The target is the polymerase beta nucleotidyltransferase domain-containing protein from Candidatus Gottesmanbacteria.

Target sequence: MNARTRKQQLQDELDRILPIIRDQYQPEKVFAYGSFANGVTHQWSDLDIAIVKKTNRKFLDRLQDVMMLAQSKIATEFVVYTPEEFEKMARDNYFVRDEIVEKGKLLYEKN

Starting minibinder: DDEEEEEEEEEEEAERLRKQLRRRIDDVEEDIEEDVEKDPSENNIEALRIYRRAKKFLLKMLDKADNLKELYKVKRKVRRVLMMLIIIVSQ

The predicted pose of the binder on its target:
């Protein structure tokens, strides 16, 4: 049996956590971004997940909420925006615009 | 040939990650400032004060990072700082 590559490990974890987030957190959008999403996975690469969620919860509370749900088994980075924050930052913030919106992969979008 | 091409690719990824981390480090401060603005509790104010001190350290680590491996160490340190802040605001 061959050992799983880093890319395969990250994909397996994504396959595990995405349904949990979709069904239990019920966000408006989920993106993968970073080196994994861009197809340049390195041995140090993380699973990078951006979430857009309608919520009145504060920044740090939102982060705690998703971390407790996912219970990640591999290095996973979460960022959680409200729709209003995401819309503004997609215009004004090069990280959100370039790395998440333009280069990222939309994994889930609520109807 | 392959070795030179691989080295260039790694340097390009390092440049991208450095830029992303710098933006992330700044954005976290802005997000915590907004949290304090919405709810100026003692815990939230303490979290902001701690983050501002940690940010100075994180930026020094970022400046000293010379390769992709070291940049990922900075990324993981940012995550650990955020975990600590979550504990603080949850008390």
């Amino acid at each position: 049996m061959n050992a799983r590559t880093r890319k395969q490990q990250l994909q397996d974890e994504l396959d595990r956590i995405l349904p949990i987030i979709r069904d239990q957190y019920q966000p408006e959008k989920v993106f993968a971004y970073g080196s994994f999403a861009n197809g340049v996975t390195h041995q140090w690469s993380d699973l990078d997940i951006a979430i857009v969620k309608k919520t009145n919860r504060k920044f740090l509370d939102r982060l705690q909420d998703v971390m407790m749900l996912a219970q990640s088994k591999i290095a996973t980075e979460f960022v959680v925006y409200t729709p209003e924050e995401f819309e503004k930052m997609a215009r004004d913030n090069y990280f959100v615009r370039d790395e998440i919106v333009e280069k990222g992969k939309l994994l889930y979008e609520k109807n | 040939d392959d070795e030179e091409e691989e080295e260039e690719e790694e340097e390009e990824e390092a440049e991208r990650l450095r830029k992303q981390l710098r933006r992330r480090i700044d954005d976290v401060e802005e997000d915590i400032e907004e949290d304090v603005e919405k709810d100026p509790s003692e815990n939230n104010i303490e979290a902001l004060r701690i983050y501002r001190r940690a940010k100075k350290f994180l930026l020094k680590m970022l400046d000293k990072a010379d390769n992709l491996k070291e940049l990922y160490k900075v990324k993981r340190k940012v995550r650990r700082v955020l975990m600590m802040l979550i504990i603080i605001v949850s008390q």

All structures and binding effects here are model predictions, so experiments might show something different.

## Round 1: R16N/L82E/S90G

The R16N/L82E/S90G variant was predicted to bind far worse than the starting design. In binder helix 3, Leu82 had rested against target Leu63 and Ser90 had hydrogen-bonded to target Gln64, while Arg16 in helix 1 lay near target Lys103. The variant could not be placed reliably, leaving its contacts unknown. Putting a charged glutamate against a hydrophobic surface is a plausible cause.

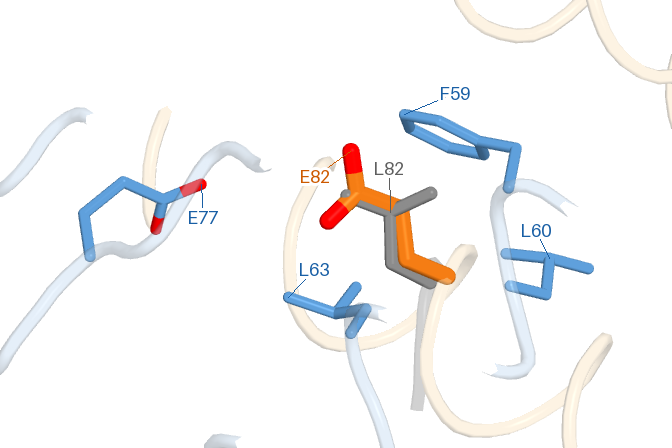
L82E near target Leu60 and Leu63, with the old side chain in gray, the new one in orange and target residues in blue. Here and below, any dashes link polar atoms that lie close in one sampled model; the description keeps to bonds found in a majority of the models.

## Round 2: L68I/Y72I/K75G

Carrying L68I/Y72I/K75G, the binder was modelled as binding far worse than the start. In helix 3, Ile68 kept target His42 but lost Trp44, and Ile72 kept target Trp44 but lost the tyrosine's hydrogen bond to Ser35. Gly75 gave up salt bridges to target Asp46 and Asp48. Losing that charge pairing probably hurt, and glycine may also have loosened the helix.

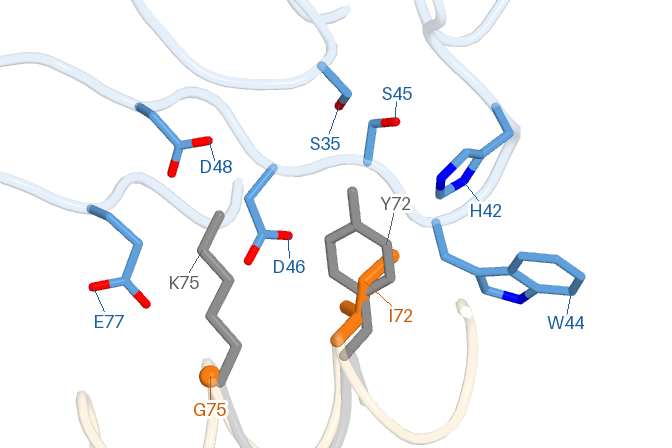
Y72I and K75G with target Ser35, Trp44, Asp46 and Asp48.

## Round 3: K19H/R79M/M83L

K19H/R79M/M83L seemed to diminish predicted affinity relative to the start. In helix 1, Lys19 had packed against target Tyr94 and made a backbone hydrogen bond with it, whereas His19 found no lasting partner. In helix 3, Met79 settled against target Glu77, which arginine had only grazed, and Leu83 preserved the contact with target Met67. Tyr94 was the visible loss on the target, though any of the changes could have contributed.

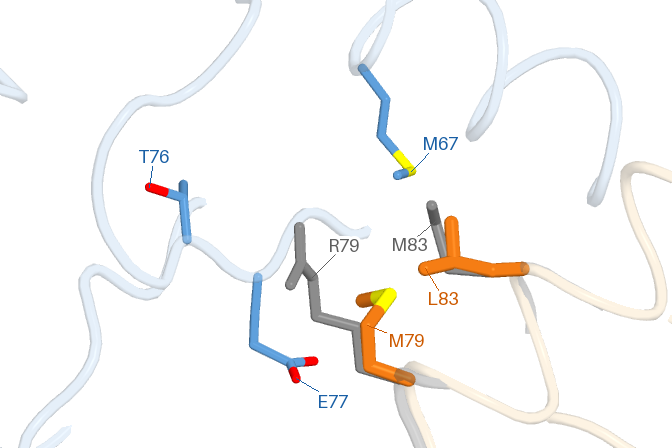
R79M and M83L beside target Met67, Thr76 and Glu77.

## Round 4: D31F/I32V

The D31F/I32V variant bound better in the predictions and became the best design so far. In helix 1, Asp31 had touched only target Phe59, but Phe31 also reached Tyr81, Glu85 and Met89. The smaller Val32 kept target Leu60 and let go of Phe59, while binder Arg24 gained contact with target Phe95. An aromatic ring likely suits this largely hydrophobic patch better than a carboxylate, although neither change was tested alone.

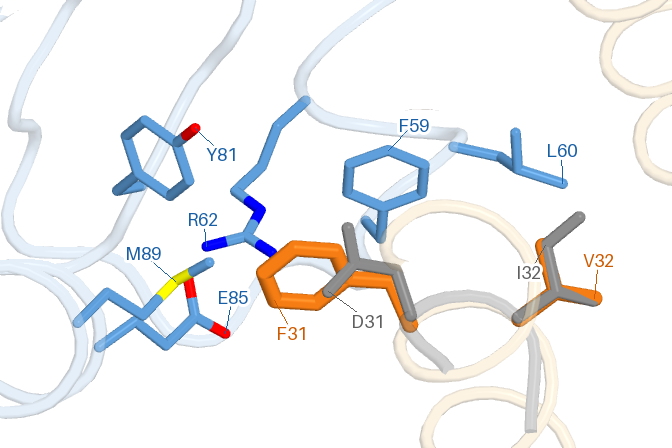
D31F and I32V among target Phe59, Leu60, Tyr81, Glu85 and Met89.

## Round 5: R22Q/R23K

With R22Q/R23K, the binder was expected to bind like the best design so far, so neither change was kept. In helix 1, Arg22 had only brushed target Tyr94, and Gln22 made no stable contact. Lys23 lay against target Asn93, Tyr94 and Phe95 as arginine had, suggesting that either long, basic side chain can serve there.

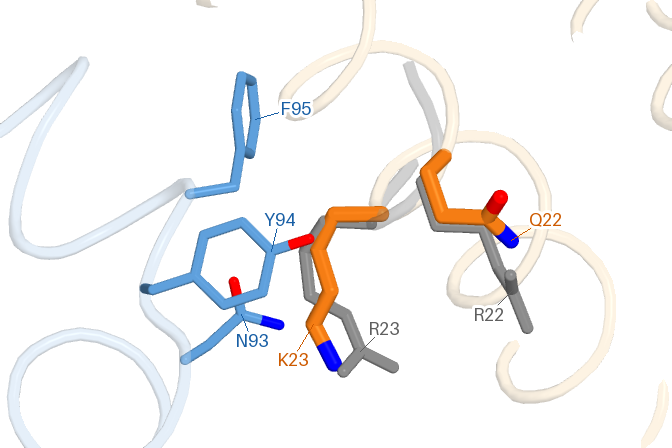
R22Q and R23K next to target Asn93, Tyr94 and Phe95.

## Round 6: R16Q/K19N

R16Q/K19N appeared to leave computed affinity intact and was not carried forward. Gln16 removed a positive charge near target Lys103. Asn19 retained the backbone hydrogen bond with target Tyr94 but lost the packing, so that packing looked dispensable. Elsewhere, binder Gln20 gained contact with target Glu99, and binder Arg79 lost a salt bridge to target Asp46.

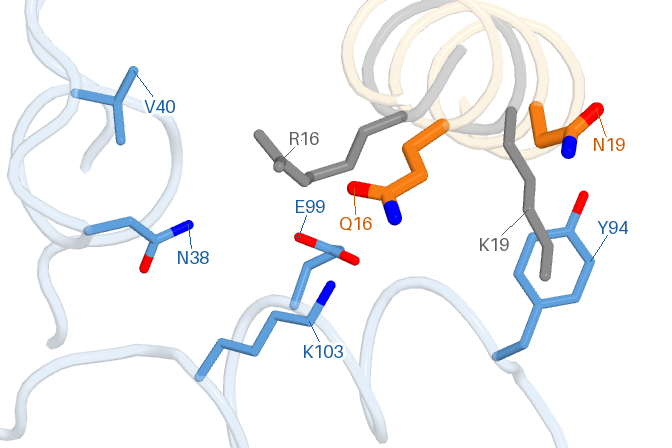
R16Q and K19N with target Tyr94, Glu99 and Lys103.

## Round 7: L68Q/Y72I/K75N

The L68Q/Y72I/K75N variant was predicted to bind worse than the best design so far. Gln68 traded leucine's packing for a hydrogen bond to target His42, and Ile72 again held only target Trp44. Asn75, short and neutral, lost the salt bridges to target Asp46 and Asp48. As in round 2, this suggests that the acidic patch favors a long, positive partner.

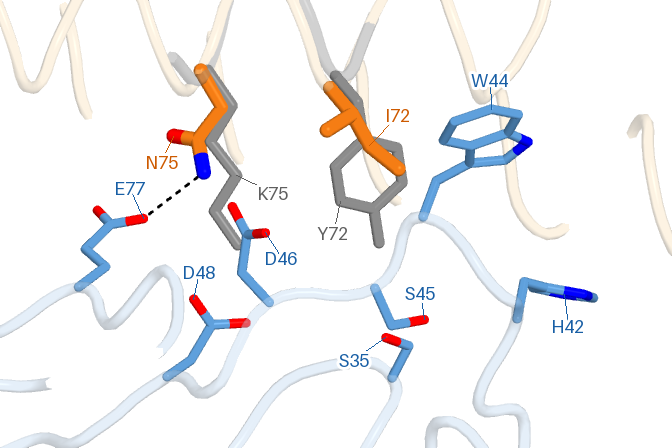
Y72I and K75N near target Trp44, Asp46, Asp48 and Glu77.

## Round 8: E13M/D35E/L85G

Carrying E13M/D35E/L85G, the binder fared worse in modelled binding than the best design so far. Binder Asp35 had hydrogen-bonded to the backbone of target Phe59 and Leu60, at the start of a helix, where aspartate often fits well. The longer Glu35 lost the Leu60 bond. Gly85 also abandoned packing against target Leu60, while binder position 13 stayed peripheral. A looser grip around this target helix may explain the drop.

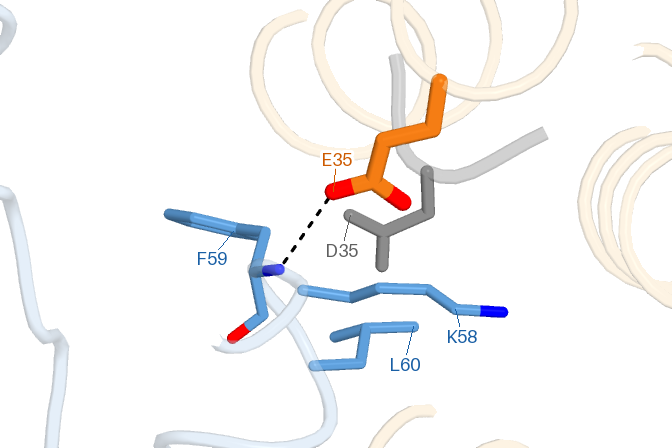
D35E beside target Lys58, Phe59 and Leu60.

## Round 9: E13N/Y72L

E13N/Y72L seemed to preserve predicted affinity, and the round 4 design stayed in place. Asn13, like the glutamate before it, hardly reached the target. Leu72 kept target Trp44 while losing Ser45 and the hydrogen bond to Ser35. The tyrosine therefore looked replaceable, which points toward binder positions 75 or 68 in rounds 2 and 7, though isoleucine need not behave like leucine.

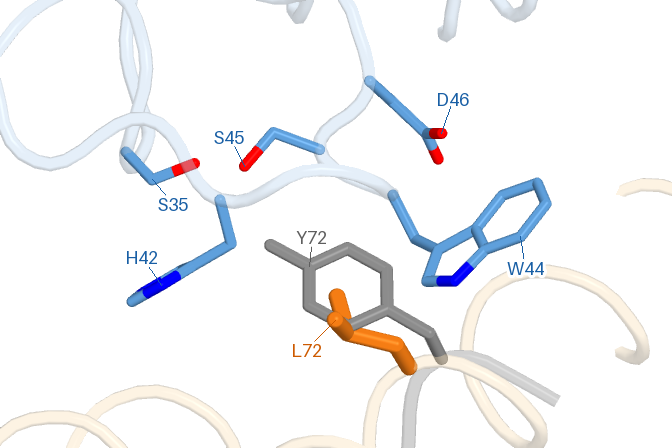
Y72L with target Ser35, Trp44 and Ser45.

## Round 10: F31Y/L85K

The F31Y/L85K variant was computed to bind far worse than the best design so far. Tyr31 touched the same target residues as phenylalanine, and Lys85 still met target Leu60, so those contacts alone don't explain it. Both changes brought polar groups to hydrophobic surfaces, where shedding water may be costly. Binder Lys19, Arg24 and Val32 also lost their packing, hinting at a broader shift.

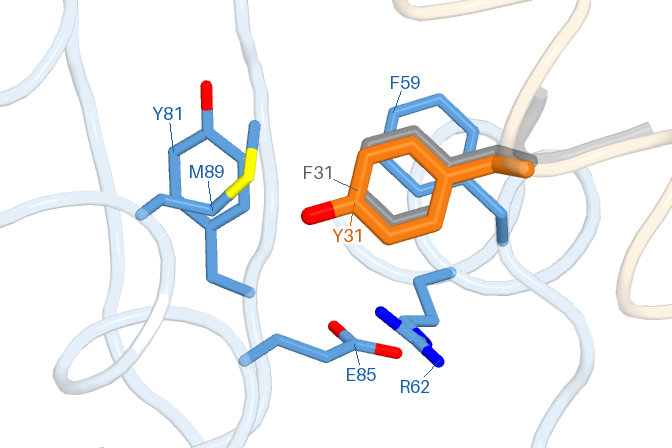
F31Y among target Phe59, Tyr81, Glu85 and Met89.

## Round 11: R24G/D27F

With R24G/D27F, predicted binding fell below that of the best design so far. Gly24 lost arginine's salt bridge to target Glu77 and its contact with Phe95. Phe27 exchanged a hydrogen bond to target Asn93 for packing against Met89 and Asn93, and binder Lys19 came away from target Tyr94. The added hydrophobic contact apparently could not offset these losses, or a glycine in the middle of helix 1.

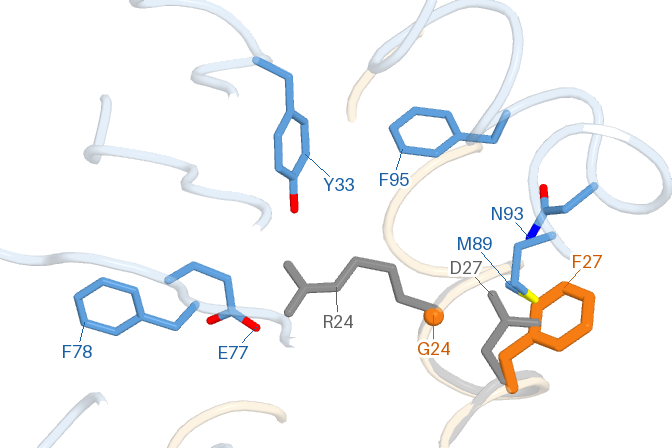
R24G and D27F near target Glu77, Met89, Asn93 and Phe95.

## Round 12: Q20R/K69E

Q20R/K69E left modelled affinity about the same and was not adopted. Gln20 had leaned on target Phe95, while Arg20 also reached Tyr33 and Glu99 and formed a salt bridge with target Asp48. Binder position 69 stayed against target Trp44 despite its reversed charge. The extra contacts brought no net gain, perhaps because burying charged groups costs about as much as pairing them returns.

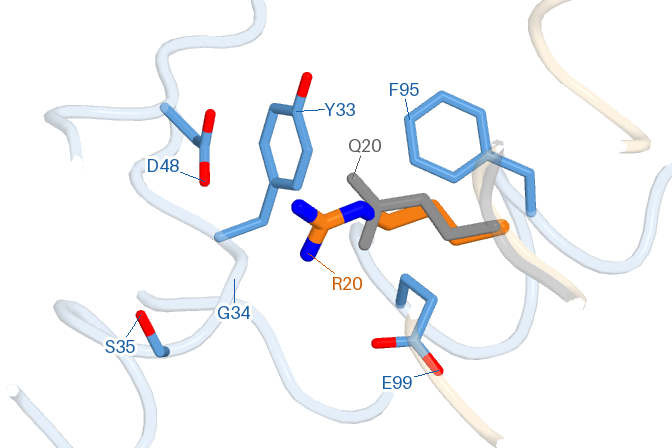
Q20R with target Tyr33, Asp48, Phe95 and Glu99.

## Round 13: F31D/M83F

The F31D/M83F variant was expected to bind worse than the best design so far. Restoring Asp31 gave up target Tyr81, Glu85 and Met89, leaving only Phe59. Phe83 sat against target Met67, as methionine had. With binder Val32 still present, this supports Phe31 as the useful change in round 4, although the bulkier Phe83 may have carried its own cost.

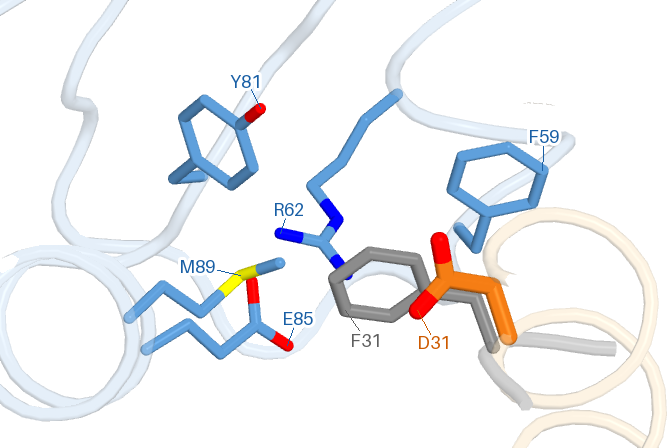
F31D beside target Phe59, Tyr81, Glu85 and Met89.

## Round 14: Q20E/Y72Q/K73D

Carrying Q20E/Y72Q/K73D, the binder was predicted to bind better than the best design so far, and replaced it. Gln72 lost tyrosine's bond to target Ser35 but stayed against Trp44, hydrogen-bonding to that residue's backbone and to target Asp46. An amide, able to both donate and accept hydrogen bonds, plausibly suits this loop.

Glu20 kept target Phe95, and binder position 73 remained off the interface. Meanwhile, binder Glu13 settled against target Ser35, and binder Arg16 gained target Gly34 and a salt bridge to Glu99. No single change can take the credit.

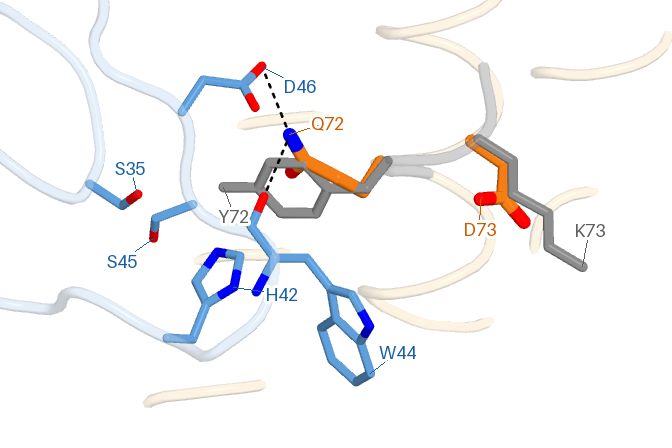
Y72Q and K73D with target Ser35, Trp44 and Asp46.

## Round 15: F31A/R76W

F31A/R76W appeared to leave predicted affinity intact, so the round 14 design was retained. Ala31 reached only target Phe59. In helix 3, Arg76 had skimmed target Trp44, whereas Trp76 packed against it and hydrogen-bonded to target Asp46. That gain may have balanced the lost ring. Alternatively, much of Phe31's benefit may have come simply from removing aspartate.

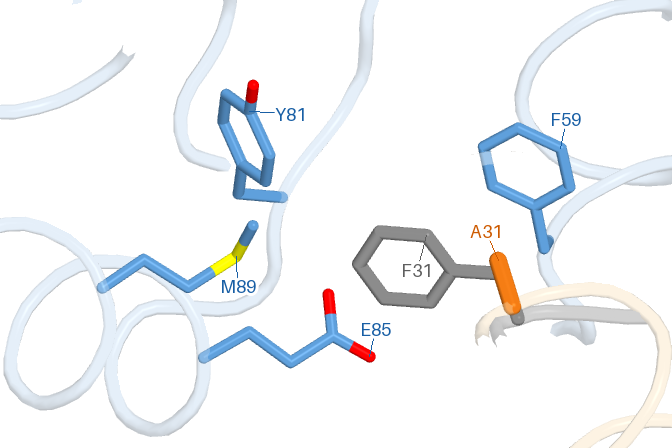
F31A near target Phe59, Tyr81, Glu85 and Met89.

## Round 16: E20D/D39L/R76K

The E20D/D39L/R76K variant was modelled as binding worse than the best design so far. Asp20 still touched target Phe95 but put its negative charge near target Asp48. In a binder loop, Leu39 lost the salt bridge to target Lys58, and Lys76 in helix 3 found no partner. Binder Arg16 also lost its bridge to target Glu99. Poorer charge matching probably outweighed new polar contacts from binder Arg23 and Arg24.

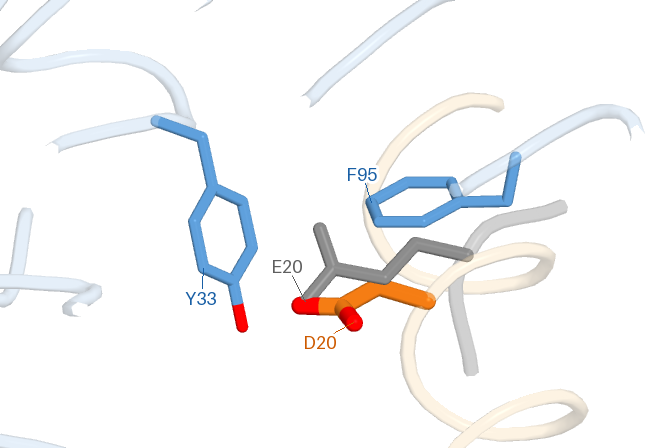
E20D beside target Tyr33 and Phe95.

## Round 17: R23H/D27Q/F31Y

With R23H/D27Q/F31Y, computed binding was weaker than for the best design so far. His23 kept target Phe95 and hydrogen-bonded to Asn93, but lost arginine's hold on Tyr94. Gln27 swapped the hydrogen bond to target Asn93 for contact with Met89. Tyr31 again matched phenylalanine's contacts. The shorter side chain at 23 is a reasonable suspect, as is the added hydroxyl at 31.

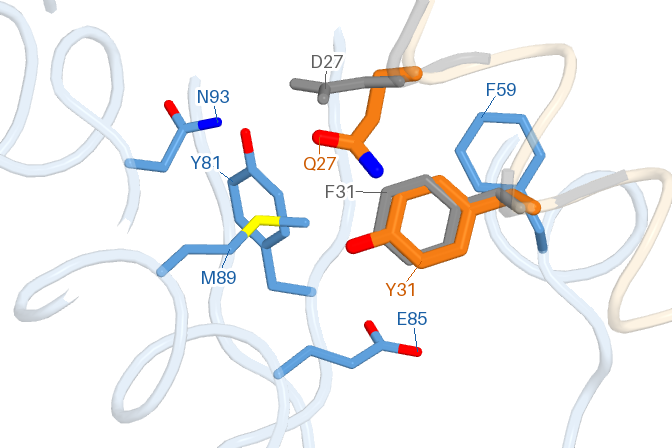
D27Q and F31Y among target Phe59, Tyr81, Met89 and Asn93.

## Round 18: E13K/R16L

E13K/R16L seemed to diminish predicted affinity sharply. Lys13 lost glutamate's contact with target Ser35, and Leu16 lost target Gly34 and the salt bridge to Glu99. Further along helix 1, Arg23 lost its backbone bond with target Tyr94, and Arg24 came off target Phe95. Since glutamine was tolerated at 16 in round 6, arginine may have mattered only once its bridge had formed, or the charge reversal at 13 may have done the damage.

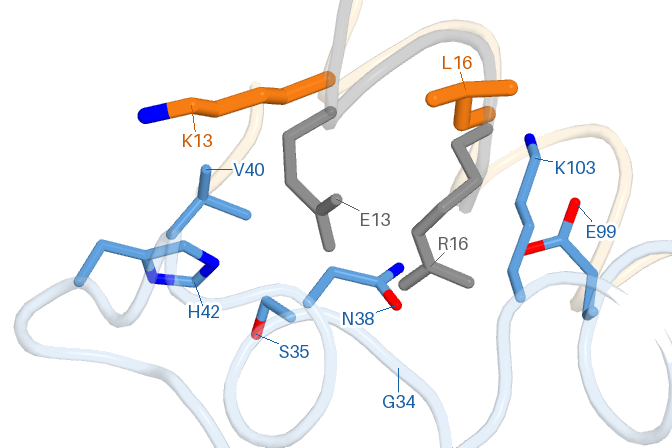
E13K and R16L with target Gly34, Ser35, Glu99 and Lys103.

## The resulting design

The best design overall came from round 14. It carried Q20E/D31F/I32V/Y72Q/K73D and was predicted to bind far better than the start, with a confidently modelled interface.

Final sequence: DDEEEEEEEEEEEAERLRKELRRRIDDVEEFVEEDVEKDPSENNIEALRIYRRAKKFLLKMLDKADNLKELQDVKRKVRRVLMMLIIIVSQ

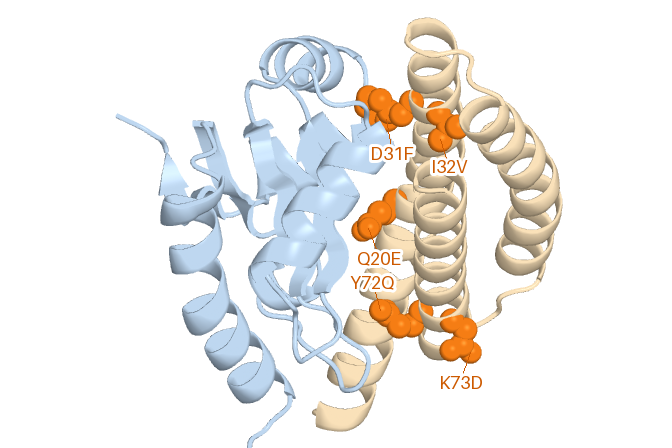
The whole final complex, with the target in pale blue, the binder in pale orange and side chains that differ from the start as orange spheres.

Because changes always came in groups, the preferences at each position are inferences. Along binder helix 1, the predictions favored a nonpolar residue at 31 against target Phe59, with phenylalanine also reaching Tyr81 and Met89, and alanine sufficing alongside binder Trp76. They favored long, basic side chains at 23 and 24 around target Phe95, and Glu13 and Arg16 together near target Ser35 and Glu99. Aspartates suited 27, 35 and the loop position 39, meeting target Asn93, the Phe59 and Leu60 backbone, and Lys58, respectively. Position 20 accepted glutamate, glutamine or arginine.

Along binder helix 3, they favored Lys75 against target Asp46 and Asp48, and Leu68 against target His42 and Trp44. Position 72 accepted tyrosine or leucine, with glutamine in the best design. Hydrophobic residues at 82, 83, 85, 86 and 89 covered target Leu60, Leu63 and Met67, though 86 and 89 were never varied.

The predictions argued against charges at 82 or 85, aspartate or tyrosine at 31, aspartate at 20, glycine at helical contact positions, and removing the charged partners of target Asp46, Asp48 and Lys58.